Researcher: The most distinctive residue of this site is an arginine on a loop near the start of the target, some way along the chain from a helical patch rich in methionine. The target is OBP from Obtectomera, possibly a single domain of it, and the binder is a 79-residue minibinder.

Target: MDGRICLLLVFLVGGSDAMTRAQLKNSAKMLKKNCMAKNSVTEDQIGNIEKGQFIEEKPVMCYIACIYQMMSIVKNNKLNYEASIKQVDMMYPNDLKESVKKSIENCKSVSDKYKDICEASYWTAKCIYEDNPKDFIFA

Starting binder: SLMMKLLKKSVNSIDKTINKYLAAGSATEEQLDKLEETLELIYGFIGMVRLAISEDEKPEFKRLVDKFVRVQIKFVKLQ

Here is the predicted structure of the unmutated complex.
């Protein structure tokens, strides 16, 4: 009974403030479901990316690219540094913004090595994780 | 945006499913559990979309949120 509570407060509590880490992860679950279906990947393949498990398979790489595409940080089929900084400023927890932006800056040249957006996204995400594993968030 | 397209698709899809169950007069426990899970996913996703949309997308976003509220009310009636 209690587990079927209607969420009538959606429009009353929807502010413009940045999300907490838990809120950001929860809100990204729809992107995860969508990108898993599009790339035919399983939870076993992608569920531990946030913990540093980067399985080196093309479908996993394209899953990561799908998340980045959905977040609007891919422009003209390339990772866009300025767009990624904007997304962090808009969505990330305030206490994580500066460290995450620094990791993105430290890894911004990784994508230059790859023509394929799936590969560019995979190696960039891995670089960002390795730069600061504690502050890495991924769907 | 891609997020707005996904939100619209998701709200419309669950509305269609709920209308089907309402017309049948019932839903199983498994169907109700799945509907609730999907409603929770959409609720969380609305929060992300609100932060990401441009000014010109705000009227359509409001329309989709209003529709989602009506879907929640239908879910309550189905139980």
């Amino acid at each position: 009974m209690d587990g079927r509570i209607c969420l009538l407060l959606v429009f009353l509590v929807g502010g413009s403030d940045a999300m907490t880490r838990a809120q950001l992860k929860n809100s990204a679950k729809m992107l995860k479901k969508n990108c898993m279906a599009k790339n035919s990947v399983t939870e076993d393949q992608i569920g531990n990316i946030e913990k540093g498990q980067f399985i080196e398979e093309k479908p996993v790489m394209c899953y990561i690219a799908c998340i980045y595409q959905m977040m609007s940080i891919v422009k003209n089929n390339k990772l866009n540094y300025e767009a990624s900084i904007k997304q962090v400023d808009m969505m990330y927890p305030n206490d994580l913004k500066e460290s995450v932006k620094k990791s993105i800056e430290n890894c911004k040249s990784v994508s230059d090595k790859y023509k394929d957006i799936c590969e560019a996204s995979y190696w960039t995400a891995k670089c960002i994780y390795e730069d600061n594993p504690k502050d890495f968030i991924f769907a | 945006s891609l997020m707005m397209k996904l939100l619209k698709k998701s709200v419309n899809s669950i509305d269609k499913t709920i209308n089907k169950y309402l017309a049948a007069g019932s839903a199983t426990e498994e169907q109700l559990d799945k509907l609730e899970e999907t409603l929770e996913l959409i609720y969380g996703f609305i929060g992300m979309v609100r932060l990401a949309i441009s000014e010109d997308e705000k009227p359509e976003f409001k329309r989709l949120v209003d529709k989602f509220v009506r879907v929640q009310i239908k879910f309550v009636k189905l139980q």

How do they fit together?

Modeller: Every structure and binding outcome here is a computed prediction, not a measurement. The binder's Glu29, Asp33, Glu36, Phe75 and Gln79 gather around that arginine, target Arg4. Leu2, Met3 and Leu6 of the binder's first helix, with Phe45, Met48 and Leu51 of its second, cover a greasy surface that includes target Met30, Leu31, Met70, Met71 and Met91.

Researcher: I only have budget for binder swaps that improve binding. Do leucine 41 to asparagine, phenylalanine 45 to glycine and phenylalanine 75 to tyrosine qualify together?

Modeller: They don't; predicted binding drops sharply, and the binder has no reliable placement. Leu41 lay against target Lys29, Phe45 against Met30 and Leu31, and Phe75 against Arg4. Glycine removes a large hydrophobic side chain and tends to weaken helices, so it is a plausible culprit, though not an isolated one.

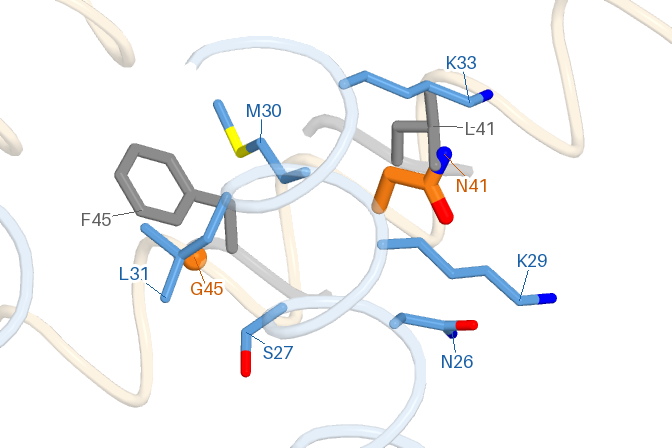
Leucine 41 to asparagine and phenylalanine 45 to glycine near target Lys29, Met30 and Leu31, with old side chains gray, new ones orange and target residues blue. In every panel, a dashed line is a polar contact in that particular model; the discussion ignores those that don't recur across predictions.

Researcher: How does a variant with lysine 9 to arginine, glycine 44 to alanine and glycine 47 to glutamine compare with the start?

Modeller: It is predicted to outperform it, and becomes the best design so far. In the second helix, Ala44 rests on target Asn26, which glycine only grazed, and Gln47 brushes Leu12. In the first, Arg9 just reaches target Asn34, and Leu2 adds contact with Gln69. Replacing glycines may also steady the helix, but the credit is shared.

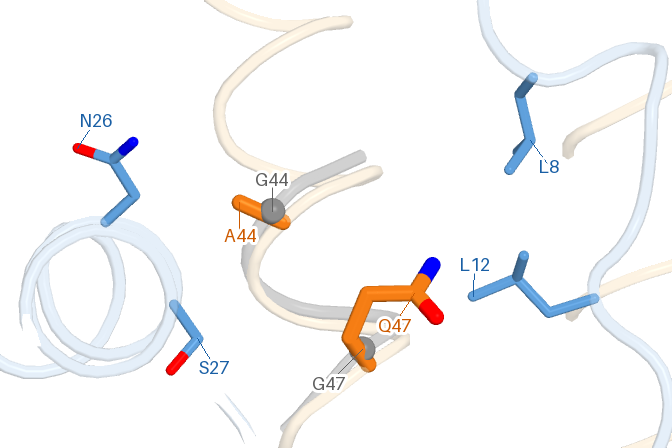
Glycine 44 to alanine and glycine 47 to glutamine near target Leu12, Asn26 and Ser27.

Researcher: With tyrosine 43 to lysine, alanine 52 to lysine and glutamine 72 to methionine, does that design become less sticky?

Modeller: Yes, far less in the prediction, which finds no dependable arrangement. Tyr43 had no lasting contact in that design, Ala52 skimmed target Met90 and Met91, and Gln72, in the third helix, lay on Leu8. Lysines near such oily surfaces could be costly.

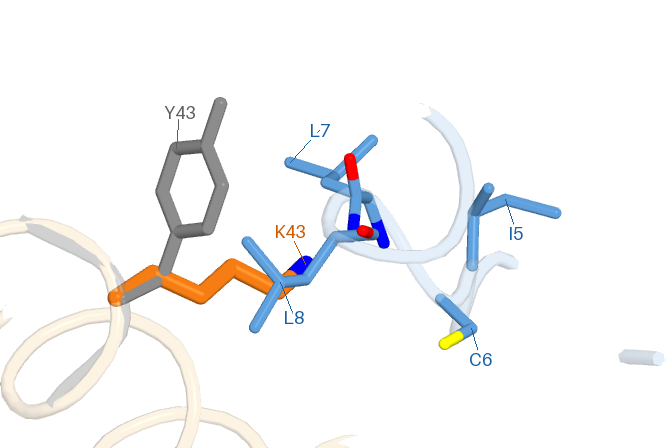
Tyrosine 43 to lysine, laid onto the earlier design's pose, near target Cys6, Leu7 and Leu8.

Researcher: Would leucine 32 to valine with arginine 50 to tyrosine be a gain or a loss?

Modeller: A large predicted loss, with no trustworthy pose. Both sit in the second helix, where Leu32 had no stable contact and Arg50 only grazed target Gly15. Valine suits helices less well than leucine, but the contacts don't explain this result.

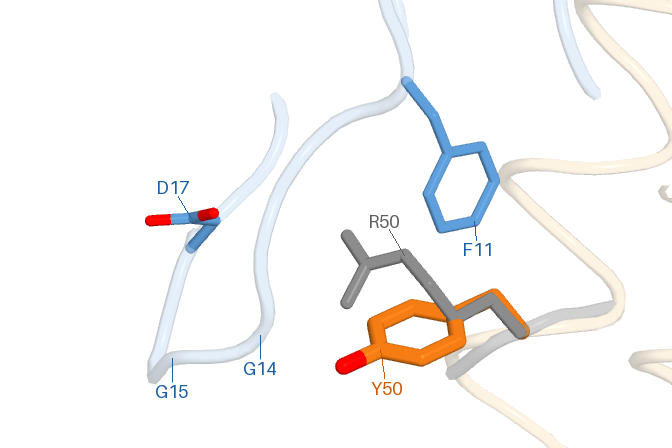
Arginine 50 to tyrosine, laid onto the earlier design's pose, near target Phe11, Gly15 and Asp17.

Researcher: Do leucine 6 to tyrosine and leucine 32 to glutamate tighten or loosen the modelled complex?

Modeller: They loosen it. Tyr6 keeps leucine's partners, target Met30, Asn34 and Met70, and Glu32 finds none. Binder Leu41 even gains Met30, and the Ala44 backbone hydrogen-bonds to target Ser27. The bulkier, more polar ring may fit less well, or losing Leu32 may matter.

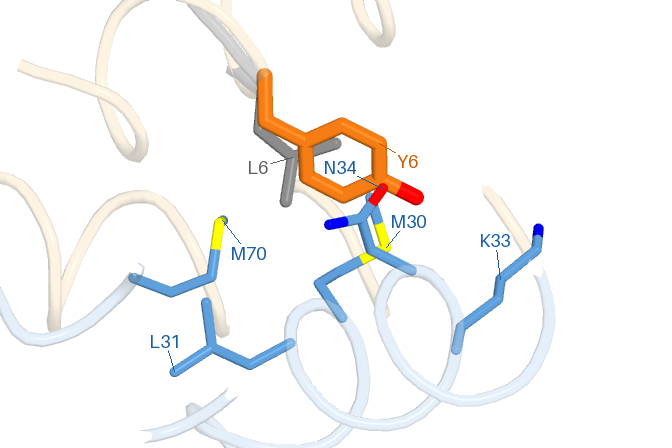
Leucine 6 to tyrosine beside target Met30, Asn34 and Met70.

Researcher: Would arginine 9 to tyrosine, leucine 51 to valine and valine 76 to threonine be worth keeping?

Modeller: No, predicted binding declines steeply. Leu51 spanned target Met19 and Met91, whereas the shorter valine reaches only Met91. Positions 9 and 76 lose their light touches on target Asn34 and Cys6. Reach at 51 may matter, although the swaps aren't separated.

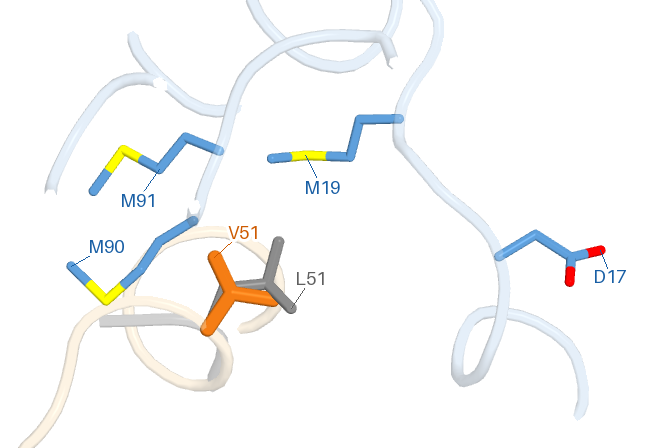
Leucine 51 to valine near target Met19, Met90 and Met91.

Researcher: Do leucine 6 to glutamine, isoleucine 42 to methionine and phenylalanine 45 to histidine earn a place in my budget?

Modeller: They don't; predicted binding falls a long way, and the docking becomes uncertain. All the original side chains met target Met30, with Leu6 also on Asn34 and Met70, and Phe45 on Leu31. Polar glutamine and histidine probably make poor covers for this hydrophobic patch.

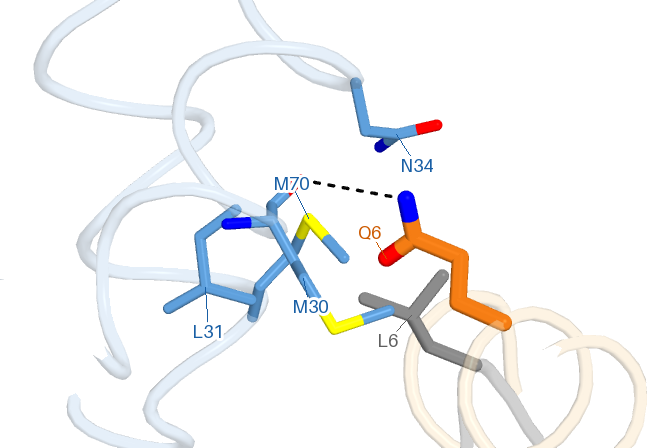
Leucine 6 to glutamine near target Met30, Leu31, Asn34 and Met70.

Researcher: Evaluate leucine 32 to tyrosine with glutamine 47 to phenylalanine against the best design so far.

Modeller: The pair is predicted to underperform it. Phe47 sits firmly on target Leu12, which glutamine only brushed, while Tyr32 has no regular partner. The extra contacts from binder Leu41 to Met30 and Ala44 to Ser27 reappear, so contacts don't explain the decline. Every variant replacing Leu32 has lost ground, though always alongside another swap.

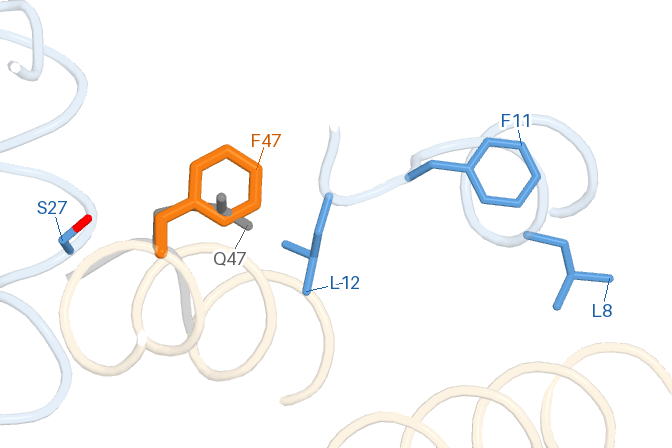
Glutamine 47 to phenylalanine near target Leu8, Phe11 and Leu12.

Researcher: Does the binder get less sticky with phenylalanine 68 to leucine and isoleucine 73 to threonine?

Modeller: No, it is predicted to be about equally sticky, so neither is carried forward. These third-helix positions make no persistent target contact before or after, which may explain the tolerance.

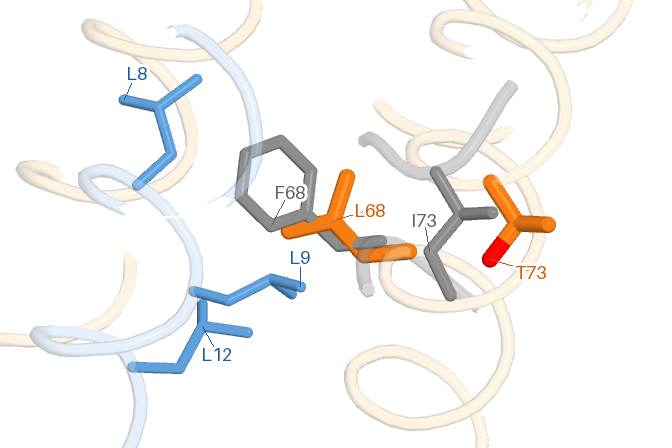
Phenylalanine 68 to leucine and isoleucine 73 to threonine near target Leu8, Leu9 and Leu12.

Researcher: Are threonine 38 to glutamate and tyrosine 43 to threonine a gain or a loss?

Modeller: A predicted gain, and both join the best design so far. Neither second-helix position had a lasting contact. Now Glu38 forms a salt bridge with target Lys33, and Thr43 lightly touches Leu7. Pairing opposite charges beside the hydrophobic patch is an appealing explanation, but threonine may contribute too.

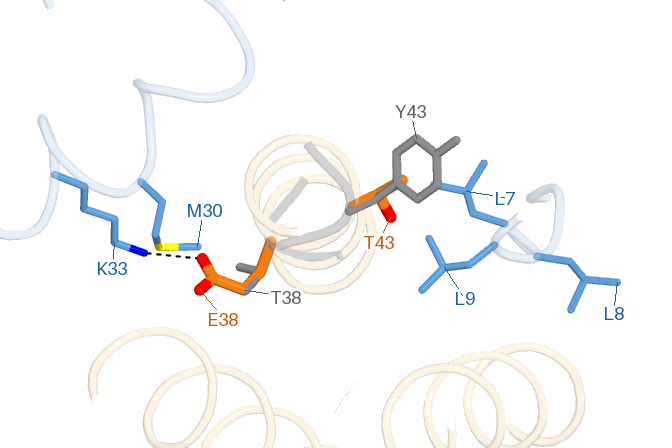
Threonine 38 to glutamate and tyrosine 43 to threonine near target Leu7, Met30 and Lys33.

Researcher: Do lysine 16 to alanine and glutamate 36 to lysine tighten or loosen that complex?

Modeller: Neither; modelled binding is about unchanged, and they are set aside. Lys36 gives up glutamate's salt bridge to target Arg4, and binder Phe75 and Gln79 lose touch with that arginine too. Position 16, in the first helix, has no partner either way. Those Arg4 contacts seem dispensable, perhaps because binder Glu29 and Asp33 remain.

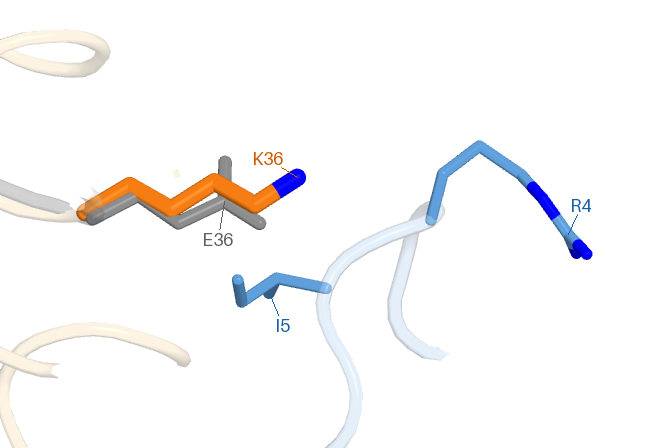
Glutamate 36 to lysine beside target Arg4 and Ile5.

Researcher: Are isoleucine 14 to leucine and arginine 50 to glycine worth adopting?

Modeller: Not especially; predicted binding barely changes. Position 14 stays out of contact, and Gly50 drops arginine's faint touch on target Gly15. Arg50 thus seems unnecessary, suggesting that the earlier collapse came from adding tyrosine there, from Val32, or from both.

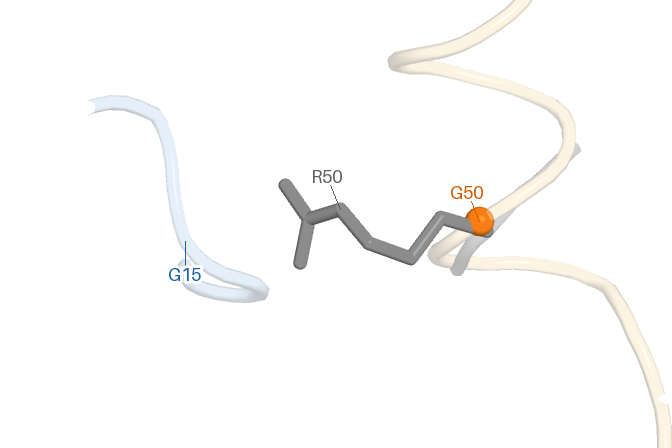
Arginine 50 to glycine near target Gly15.

Researcher: Do aspartate 33 to asparagine and leucine 41 to phenylalanine qualify for the budget?

Modeller: They don't; predicted binding goes down. Asp33's salt bridge with target Arg4 becomes a hydrogen bond from neutral asparagine. Phe41 keeps target Lys29 and adds Met30, while binder Leu2 loses Gln69. Either the missing charge or the larger ring could be responsible.

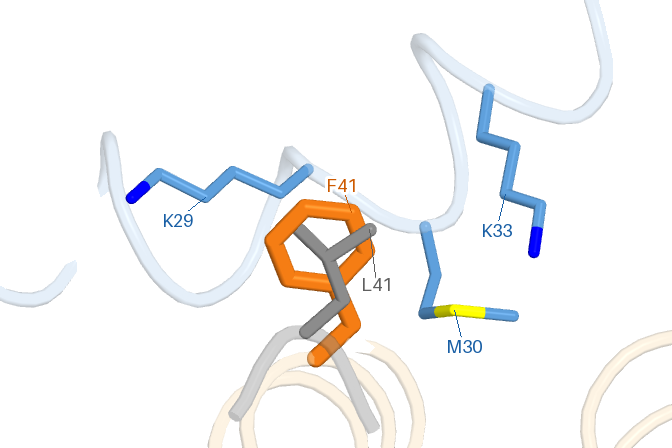
Leucine 41 to phenylalanine beside target Lys29, Met30 and Lys33.

Researcher: How do lysine 8 to arginine and phenylalanine 68 to histidine compare with the best design so far?

Modeller: The variant probably matches it in predicted binding, and isn't adopted. Position 8 keeps its charge and still has no partner. His68 settles against target Leu9, a new contact with no evident benefit.

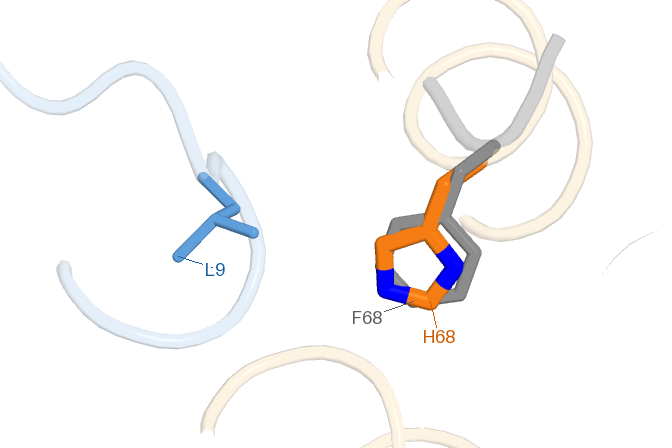
Phenylalanine 68 to histidine beside target Leu9.

Researcher: Do aspartate 66 to alanine and glutamine 79 to valine reduce stickiness?

Modeller: No, predicted stickiness is much the same, so the design stays as it is. Position 66, in the third helix, remains out of contact. At the binder's tail, Val79 leans on target Arg4 as glutamine did, suggesting that this contact needs no polar side chain.

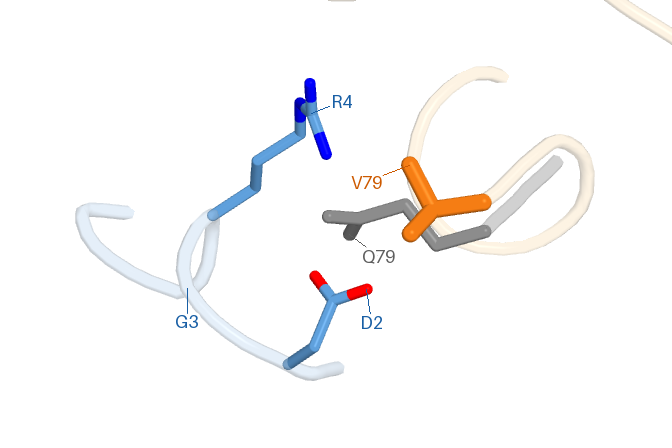
Glutamine 79 to valine near target Asp2, Gly3 and Arg4.

Researcher: Would serine 26 to glycine, lysine 34 to glutamate and lysine 62 to arginine be a gain or a loss?

Modeller: Neither, in the prediction, and they are left out. They lie in a loop, the second helix and the third helix respectively, and none engages the target before or after.

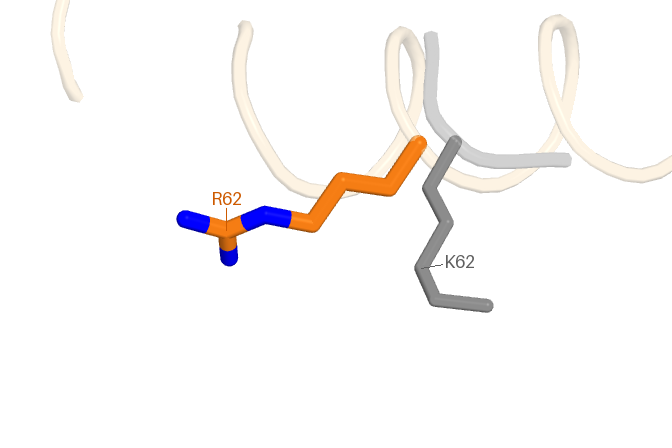
Lysine 62 to arginine, with no target residue close enough to be drawn.

Researcher: Which design is best overall?

Modeller: The one carrying Arg9, Glu38, Thr43, Ala44 and Gln47. It is predicted to bind better than the start, with a confidently modelled interface in which Arg9 hydrogen-bonds to target Asn34 and Leu32 rests on target Arg4.

Final binder: SLMMKLLKRSVNSIDKTINKYLAAGSATEEQLDKLEEELELITAFIQMVRLAISEDEKPEFKRLVDKFVRVQIKFVKLQ

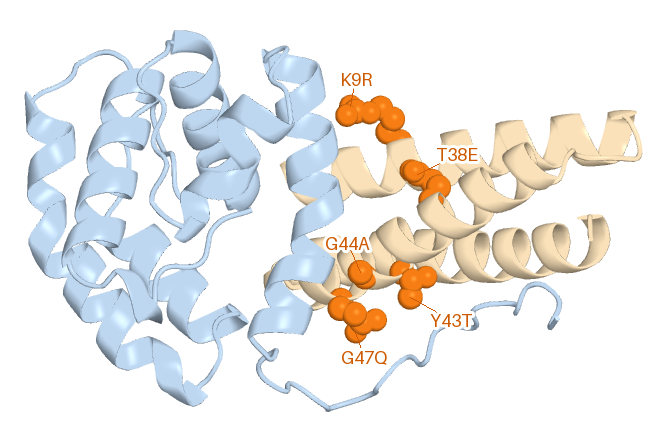
The whole final complex, with the target pale blue, the binder pale orange and side chains that differ from the start as orange spheres.

Researcher: What does this target want from a binder?

Modeller: The predictions favor hydrophobic cover for its methionine patch: binder Leu6 and Phe45 around Met30, Leu2 and Met3 on Met70, and Leu51 reaching Met19 and Met91. Binder Met48, never swapped, spans target Leu31, Met71 and Met91. At the edges they favor acidic partners, Glu38 for target Lys33 and Asp33 with Glu29 for Arg4, while Glu36 appears optional. In the second helix, they favor keeping Leu32 and Leu41, and having Ala44 and Gln47 in place of glycines.

Because swaps came in groups, the cautions are inferences. The predictions argue against polar or shortened side chains over the patch, lysines beside the target's greasy surfaces, and aromatic rings added merely to make more contact.